# Mutations in a minibinder against a phage protein

The target is a phage protein, or possibly one domain of it: MNLTLNDKRVLRLIKVGAENSITGAEISLITKLAERTVQDIISRLITRYGVPIIGVRHGAFRGYFIPANKEELLDGAKAFYNQVQEEQKRLSVLLNADLESYKELLKGADTNV

The starting binder is: MLEKIRAGLARLEAALAEFKRRIDEAENGETDDEGAILRVIARIQQIIRDIRSDIEEELRAMQ

Predicted structure:
């Protein structure tokens, strides 16, 4: 494998097990690499070098980790799937946004706050 | 303008359908190909990066 020095620095911080997850911000702080650079490196580790890294932005598994076994891989994959599906739904709402129609939901609503 | 972002969402939707199918197959014991799951994850991450890049480009173009 022909990992760069920075690829190795990032990979060494990503541990086995969801309980040992590390966020992109934490990796950025430790390595002094920009978060975008950290994301690029992690993507390259996965796609080019086949490193089994799961990244989740929210919830109990927030951060990056290498699954310890098949069960952890599937649990992490499901968490990632749910996260991405929800983000896709939110972006679809924004892309189809009607900046006025939501205001109708507030009319007639009384003391729902 | 928004066509690139909508195309990216369509690709994301298709990749999510494939991801769900591969997760279900693995849970049912129909496959042992952990690599396929990881490759779909990597593809979804790349699609998300492409969508983000397209959004940033559109925001700059609005300046």
């Amino acid at each position: 494998m022909n990992l760069t020095l920075n690829d190795k620095r990032v990979l060494r911080l990503i541990k086995v097990g969801a309980e040992n997850s590390i966020t992109g911000a934490e990796i950025s702080l430790i390595t002094k690499l920009a978060e975008r650079t950290v994301q690029d490196i992690i993507s390259r580790l996965i796609t080019r070098y086949g490193v089994p890294i799961i990244g989740v932005r929210h919830g109990a598994f927030r951060g990056y980790f290498i699954p310890a076994n098949k069960e952890e891989l599937l649990d992490g994959a499901k968490a990632f799937y749910n996260q991405v599906q929800e983000e896709q739904k939110r972006l679809s709402v924004l892309l189809n946004a009607d900046l006025e129609s939501y205001k109708e939901l507030l009319k007639g609503a009384d003391t729902n706050v | 303008m928004l066509e690139k972002i909508r195309a990216g969402l369509a690709r994301l939707e298709a990749a999510l359908a494939e991801f769900k199918r591969r997760i279900d197959e693995a849970e049912n014991g129909e496959t042992d190909d952990e690599g396929a799951i990881l490759r779909v994850i990597a593809r979804i991450q790349q699609i998300i990066r492409d969508i983000r890049s397209d959004i940033e480009e559109e925001l700059r173009a609005m300046q």

All structures and outcomes here are computed rather than measured, so each statement about binding is a prediction drawn from a modeled interface.

1. E34Q+L38E gives a predicted loss relative to the starting binder, which remains the current lead. In the lead, Glu34 and Leu38 of the binder's second helix both touch target Leu73, and Leu38 also meets target Pro52. The mutant cannot be placed reliably on the target, so its contacts are unknown. A charge at position 38 would plausibly suit these nonpolar neighbors poorly, but the two mutations are not tested separately.

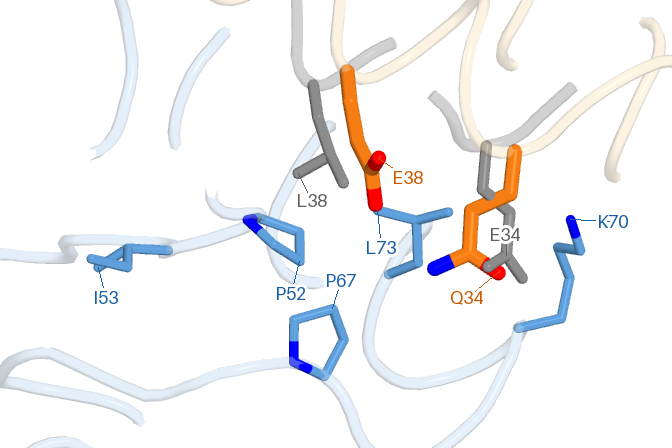
E34Q+L38E near target Pro52, Ile53, Pro67, Lys70 and Leu73, with old side chains in gray, new ones in orange and target residues in blue. Only one of the repeated predictions is pictured each time, with dashes for its possible hydrogen bonds; the text goes by what most predictions agree on, which may be fewer bonds.

2. With L12F+E34Q, predicted binding is essentially unchanged, and neither mutation is kept. On the binder's first helix, Leu12 lies against target Val84 and Gln88, whereas Phe12 retains only Gln88. Binder Gln34 touches target Leu73 as the glutamate does, and binder Ile51 picks up target Leu91. The tolerance of E34Q here suggests that L38E is the more damaging mutation in design 1.

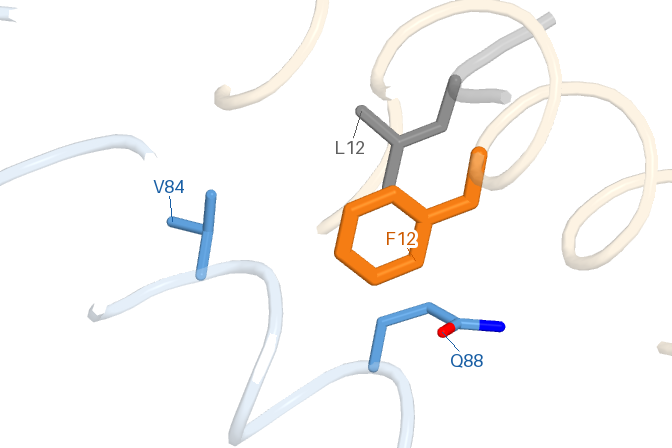
L12F beside target Val84 and Gln88.

3. F19L+A26L produces a large predicted gain and becomes the current lead. Both sites lie on the first helix. Binder Leu19 keeps the phenylalanine's contacts with target Phe80 and Tyr81 but gives up Ala77, which binder Ile41 now meets. Where binder Ala26 reaches only target Leu74, Leu26 also rests against Lys70 and forms a backbone hydrogen bond to it. Binder Glu27 stops packing against target Lys78, and binder Asp32 loses its salt bridge to target Lys70. A better nonpolar fit may outweigh these losses, though neither mutation can be credited alone.

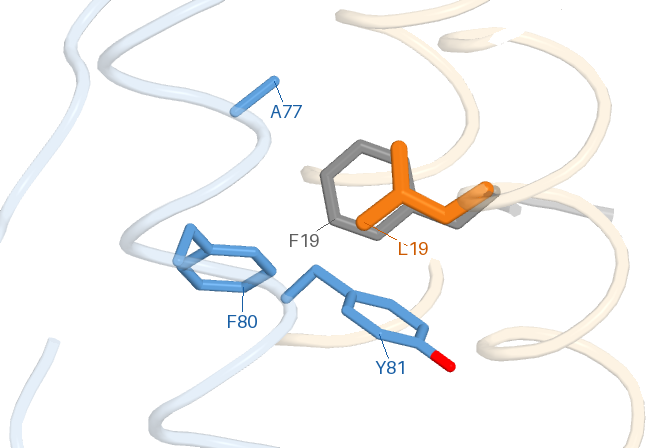
F19L with target Ala77, Phe80 and Tyr81.

4. L2V leaves predicted binding about the same and is not carried forward. Leu2, at the start of the binder's first helix, touches target Leu99, while the shorter valine has no lasting partner. Elsewhere, binder Glu34 gains contact with target Lys70. The contact at position 2 appears to contribute little.

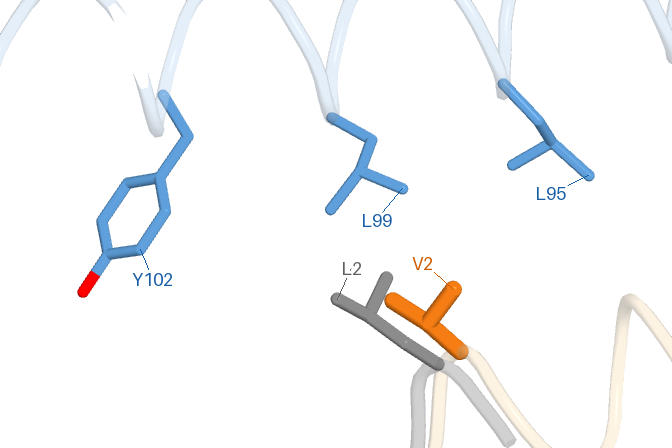
L2V near target Leu95, Leu99 and Tyr102.

5. M1G is predicted to strengthen binding and joins the current lead. Neither methionine nor glycine at the binder's N-terminus makes a persistent contact with the target, although nearby binder Arg6 now lies against target Leu95. Removing the side chain may let the start of the helix settle differently, but no direct contact at position 1 explains the gain.

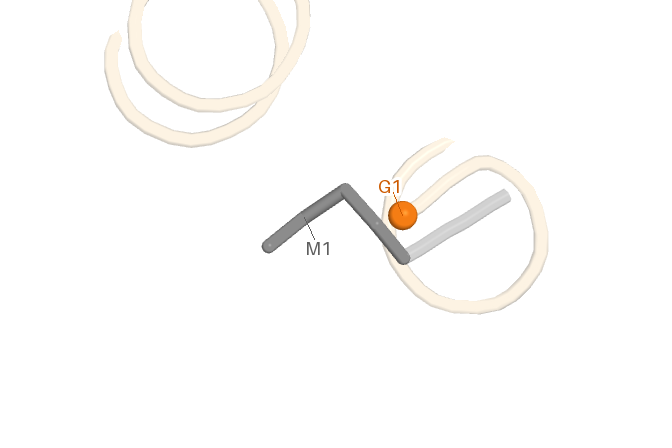
M1G, with no target residue close enough to be drawn.

6. K20V makes predicted binding much weaker, and the lead stands. On the first helix, both lysine and valine touch target Tyr81. Binder Arg6 gains a hydrogen bond to the backbone of target Leu95, and binder Leu9 gains target Ser92 and Leu95, while binder Arg49 loses target Ser43. These shifts do not readily explain so large a loss. Lysine's long chain may cover the tyrosine ring better, and β-branched valine is also less favorable in a helix.

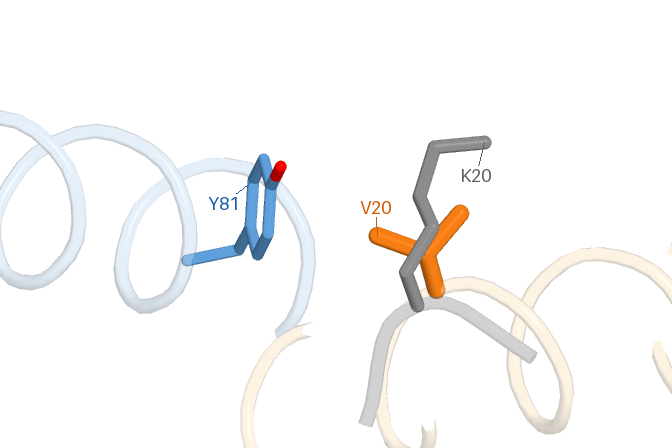
K20V next to target Tyr81.

7. L19Q is predicted to impair binding and is set aside. Binder Leu19 lies against both Phe80 and Tyr81 of the target, but Gln19 holds only Tyr81. Binder Arg49 also loses contact with target Ser43. Since leucine and phenylalanine each reach both rings, a polar amide is probably a poorer match for this aromatic surface.

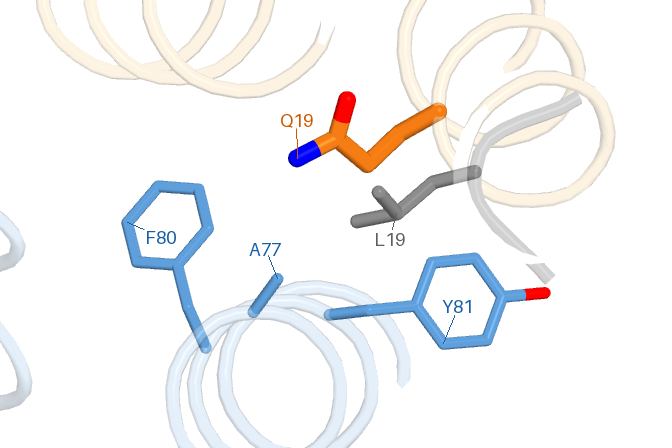
L19Q with target Ala77, Phe80 and Tyr81.

8. L16K+L59F has little net effect on predicted binding, so the lead is retained. On the first helix, Lys16 preserves the leucine's packing against target Tyr81, Val84 and Gln85, and meets Gln88 through a hydrogen bond instead. Near the binder's C-terminus, Phe59 exchanges target Tyr102 and Leu106 for Lys103. Among other shifts, binder Glu13 gains a hydrogen bond to target Gln88, and binder Ile48 loses target Val84. Lysine's hydrocarbon stem may stand in for leucine, or opposing effects may cancel.

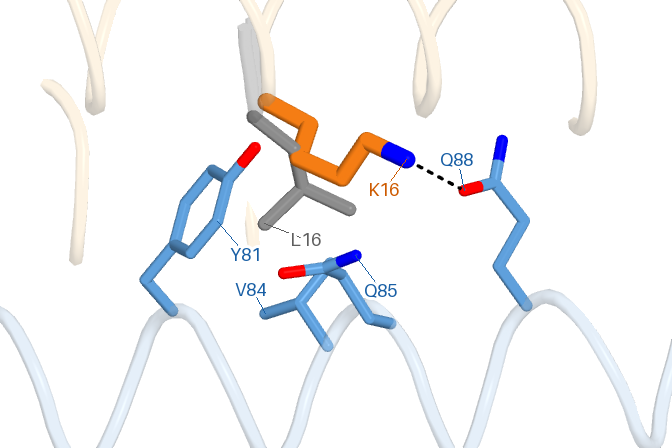
L16K among target Tyr81, Val84, Gln85 and Gln88.

9. For K20V+I55V, predicted binding is reduced, and both mutations are dropped. Binder Val20 again touches target Tyr81. On the second helix, Ile55 reaches target Leu105 and Leu106, whereas Val55 makes no consistent contact. The loss is milder than with K20V alone, so Val20 is the likely cause. The contacts do not explain why the pair fares less badly.

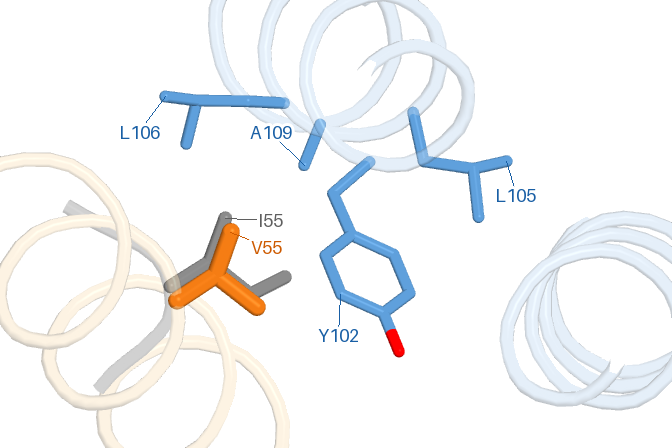
I55V near target Tyr102, Leu105, Leu106 and Ala109.

10. E34M brings a predicted loss and is not kept. Binder Met34 retains the glutamate's contact with target Leu73 and adds Lys70, so extra contact does not guarantee a better design. One possible reading is that a polar side chain, whether glutamate or the glutamine of design 2, suits the surroundings of this charged lysine better than a nonpolar one.

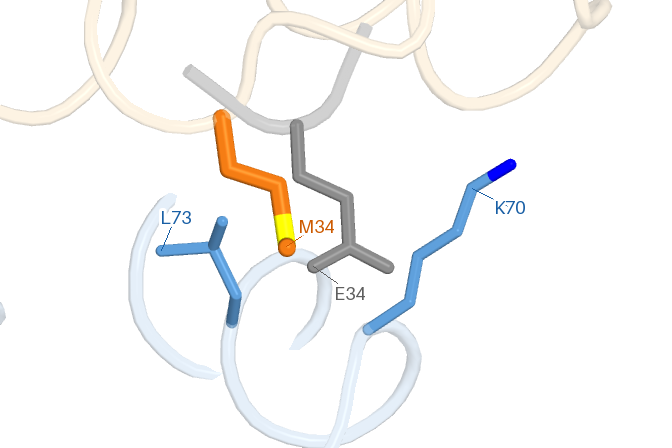
E34M beside target Lys70 and Leu73.

11. I44M+I55R leaves predicted binding roughly level, and the lead stays. On the second helix, Met44 meets target Phe80 and Val84 just as isoleucine does. Binder Arg55 trades packing against target Leu105 and Leu106 for contact with Ala109 and hydrogen bonds to the backbones of Leu105 and Ala109. Additions elsewhere include a salt bridge from binder Arg52 to target Asp40. The new polar interactions may only repay the cost of shedding water and losing nonpolar contact.

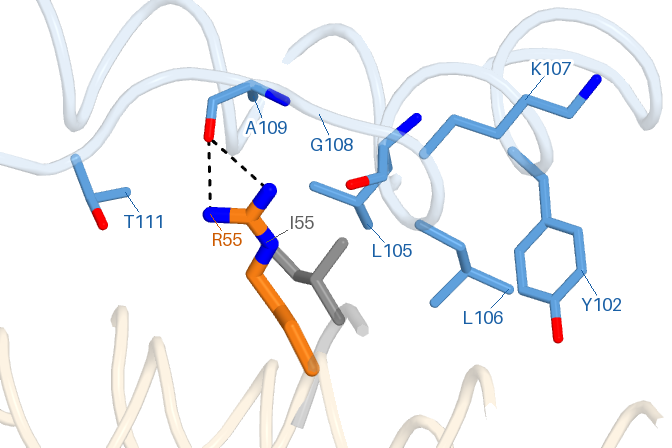
I55R with nearby target residues, including Tyr102, Leu105, Leu106 and Ala109.

12. K20T causes a large predicted loss and is rejected. Binder Lys20 rests against target Tyr81, but threonine only grazes it. Threonine and valine differ in polarity, yet both are short and β-branched, and both fare badly here. This points to a need for lysine's reach, its helix preference or its charge, which these designs cannot tell apart.

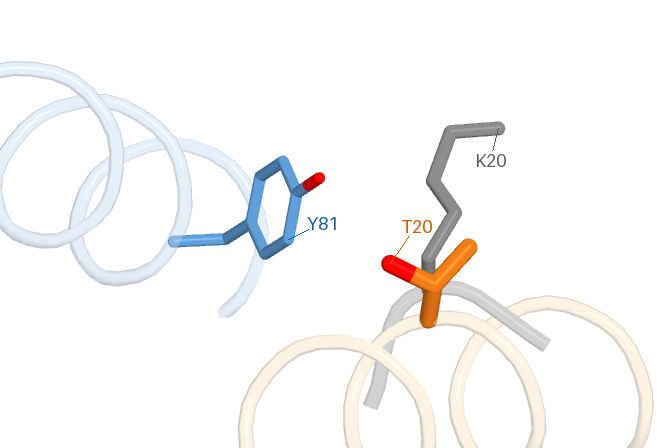
K20T next to target Tyr81.

13. With L38F+R49A, predicted binding is stronger, and this design becomes the current lead. On the second helix, Phe38 keeps the leucine's contacts with target Pro52 and Leu73 and extends to Ile54 and Pro67. Binder Ala49 gives up the arginine's salt bridge to target Asp40 and its contact with Ser43. Binder Gln45 gains target Ile46, while binder Ile41 loses target Ala77. The ring plausibly fills a nonpolar pocket lined largely by target loops, although its effect is not separated from that of R49A.

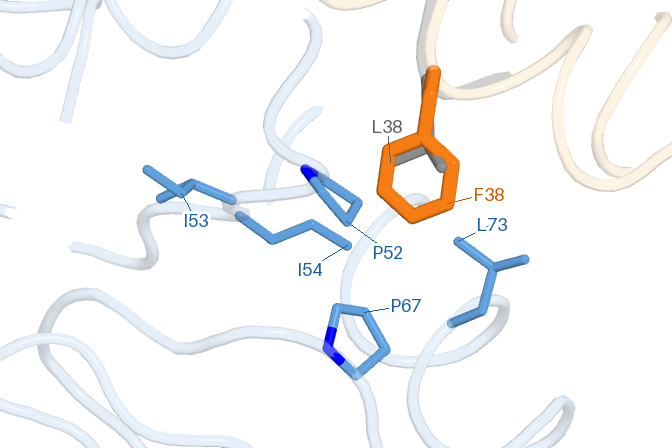
L38F among target Pro52, Ile53, Ile54, Pro67 and Leu73.

14. R11E makes no appreciable difference to predicted binding and is not adopted. Neither side chain at this first-helix position engages the target consistently, though binder Arg52 gains contact with target Arg36. Tolerance of a full charge reversal fits a position outside the interface.

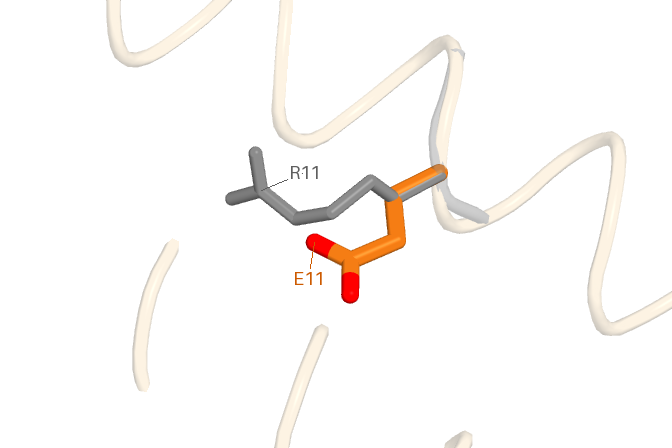
R11E, with no target residue near enough to appear.

15. Q45W is predicted to improve binding and enters the current lead. In the middle of the second helix, Gln45 touches target Ile46 and Phe80. Trp45 keeps both and also reaches target Ile42, Ser43 and Tyr64. The broad indole ring probably fills a mostly hydrophobic hollow that glutamine leaves partly empty.

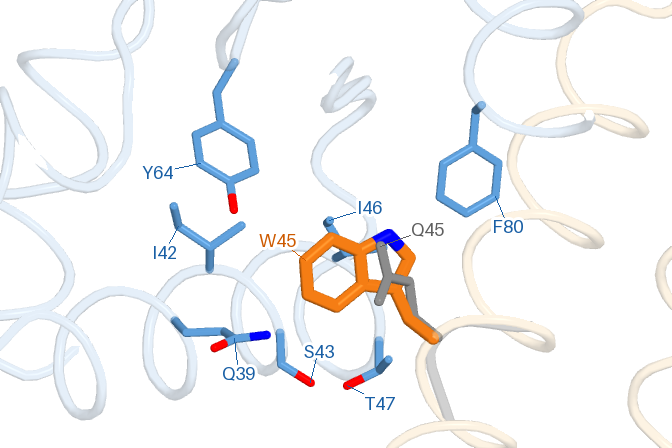
Q45W with surrounding target residues, including Ile42, Ser43, Ile46, Tyr64 and Phe80.

16. I23D+I41V sharply reduces predicted binding, so the lead is unaltered. On the first helix, Ile23 sits against target Ala77 and Lys78, whereas Asp23 loses Ala77 and touches Leu74 and Lys78, with no salt bridge to the lysine. On the second helix, Val41 retains the isoleucine's contact with target Phe80. Placing a carboxylate against nonpolar surface is a likely cost, but the smaller valine may contribute too.

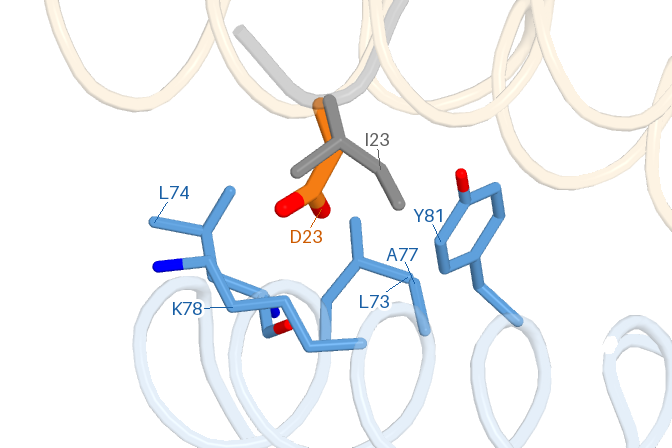
I23D near target Leu73, Leu74, Ala77, Lys78 and Tyr81.

17. I41V+W45L is predicted to weaken binding and is not carried forward. Binder Val41 again touches target Phe80. Binder Leu45 holds target Ile46 and Phe80 but loses Ile42, Ser43 and Tyr64, leaving the same partners that glutamine has. Together with design 15, this suggests that position 45 needs size as well as hydrophobicity, although I41V may share in the loss.

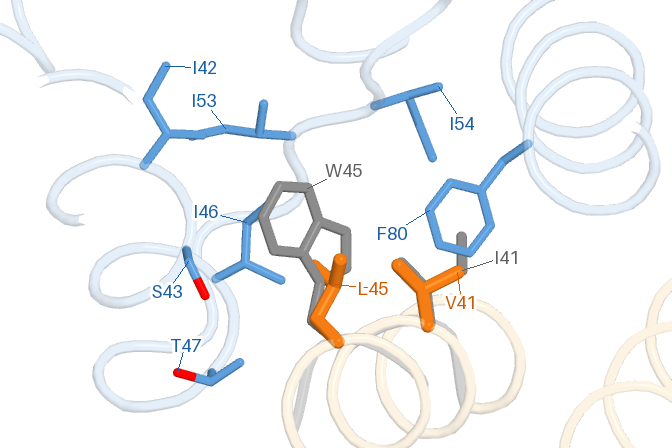
I41V+W45L with target residues including Ile42, Ser43, Ile46 and Phe80.

The best design overall is design 15, which carries M1G+F19L+A26L+L38F+Q45W+R49A. Its interface is modeled with confidence, and its predicted binding is much stronger than that of the starting binder.

Its sequence is: GLEKIRAGLARLEAALAELKRRIDELENGETDDEGAIFRVIARIWQIIADIRSDIEEELRAMQ

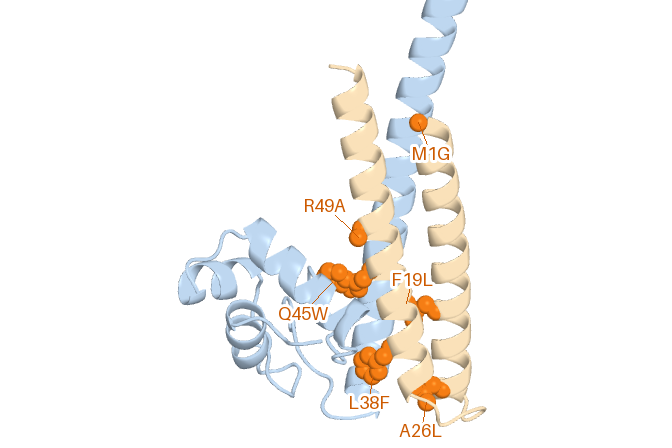
The whole final complex, with the target in pale blue, the binder in pale orange and side chains that differ from the start as orange spheres.

For this target, the predictions favor a broad, largely nonpolar face built from both binder helices. On the second helix, they favor large aromatic side chains: Trp45 against target Ile42, Ile46, Tyr64 and Phe80, and Phe38, introduced together with Ala49, against target Pro52, Ile54, Pro67 and Leu73. Binder Ile41, Ile44 and Ile48 add cover over the patch formed by target Phe80 and Val84.

On the first helix, the predictions favor the pairing of Leu19, against target Phe80 and Tyr81, with Leu26, against target Lys70 and Leu74. They also favor the long Lys20 beside target Tyr81, the nonpolar Ile23 at target Ala77 and Lys78, and glycine over methionine at the binder's N-terminus. Binder Leu12 and Leu16 continue the interface along target Val84 and Gln88 but appear more tolerant of change.

The binder substitutions to avoid are short β-branched residues at position 20, a polar amide at 19 and methionine at 34. Paired mutations also argue, less directly, against acidic residues at 23 and 38 and against replacing Trp45 with a smaller hydrophobic side chain.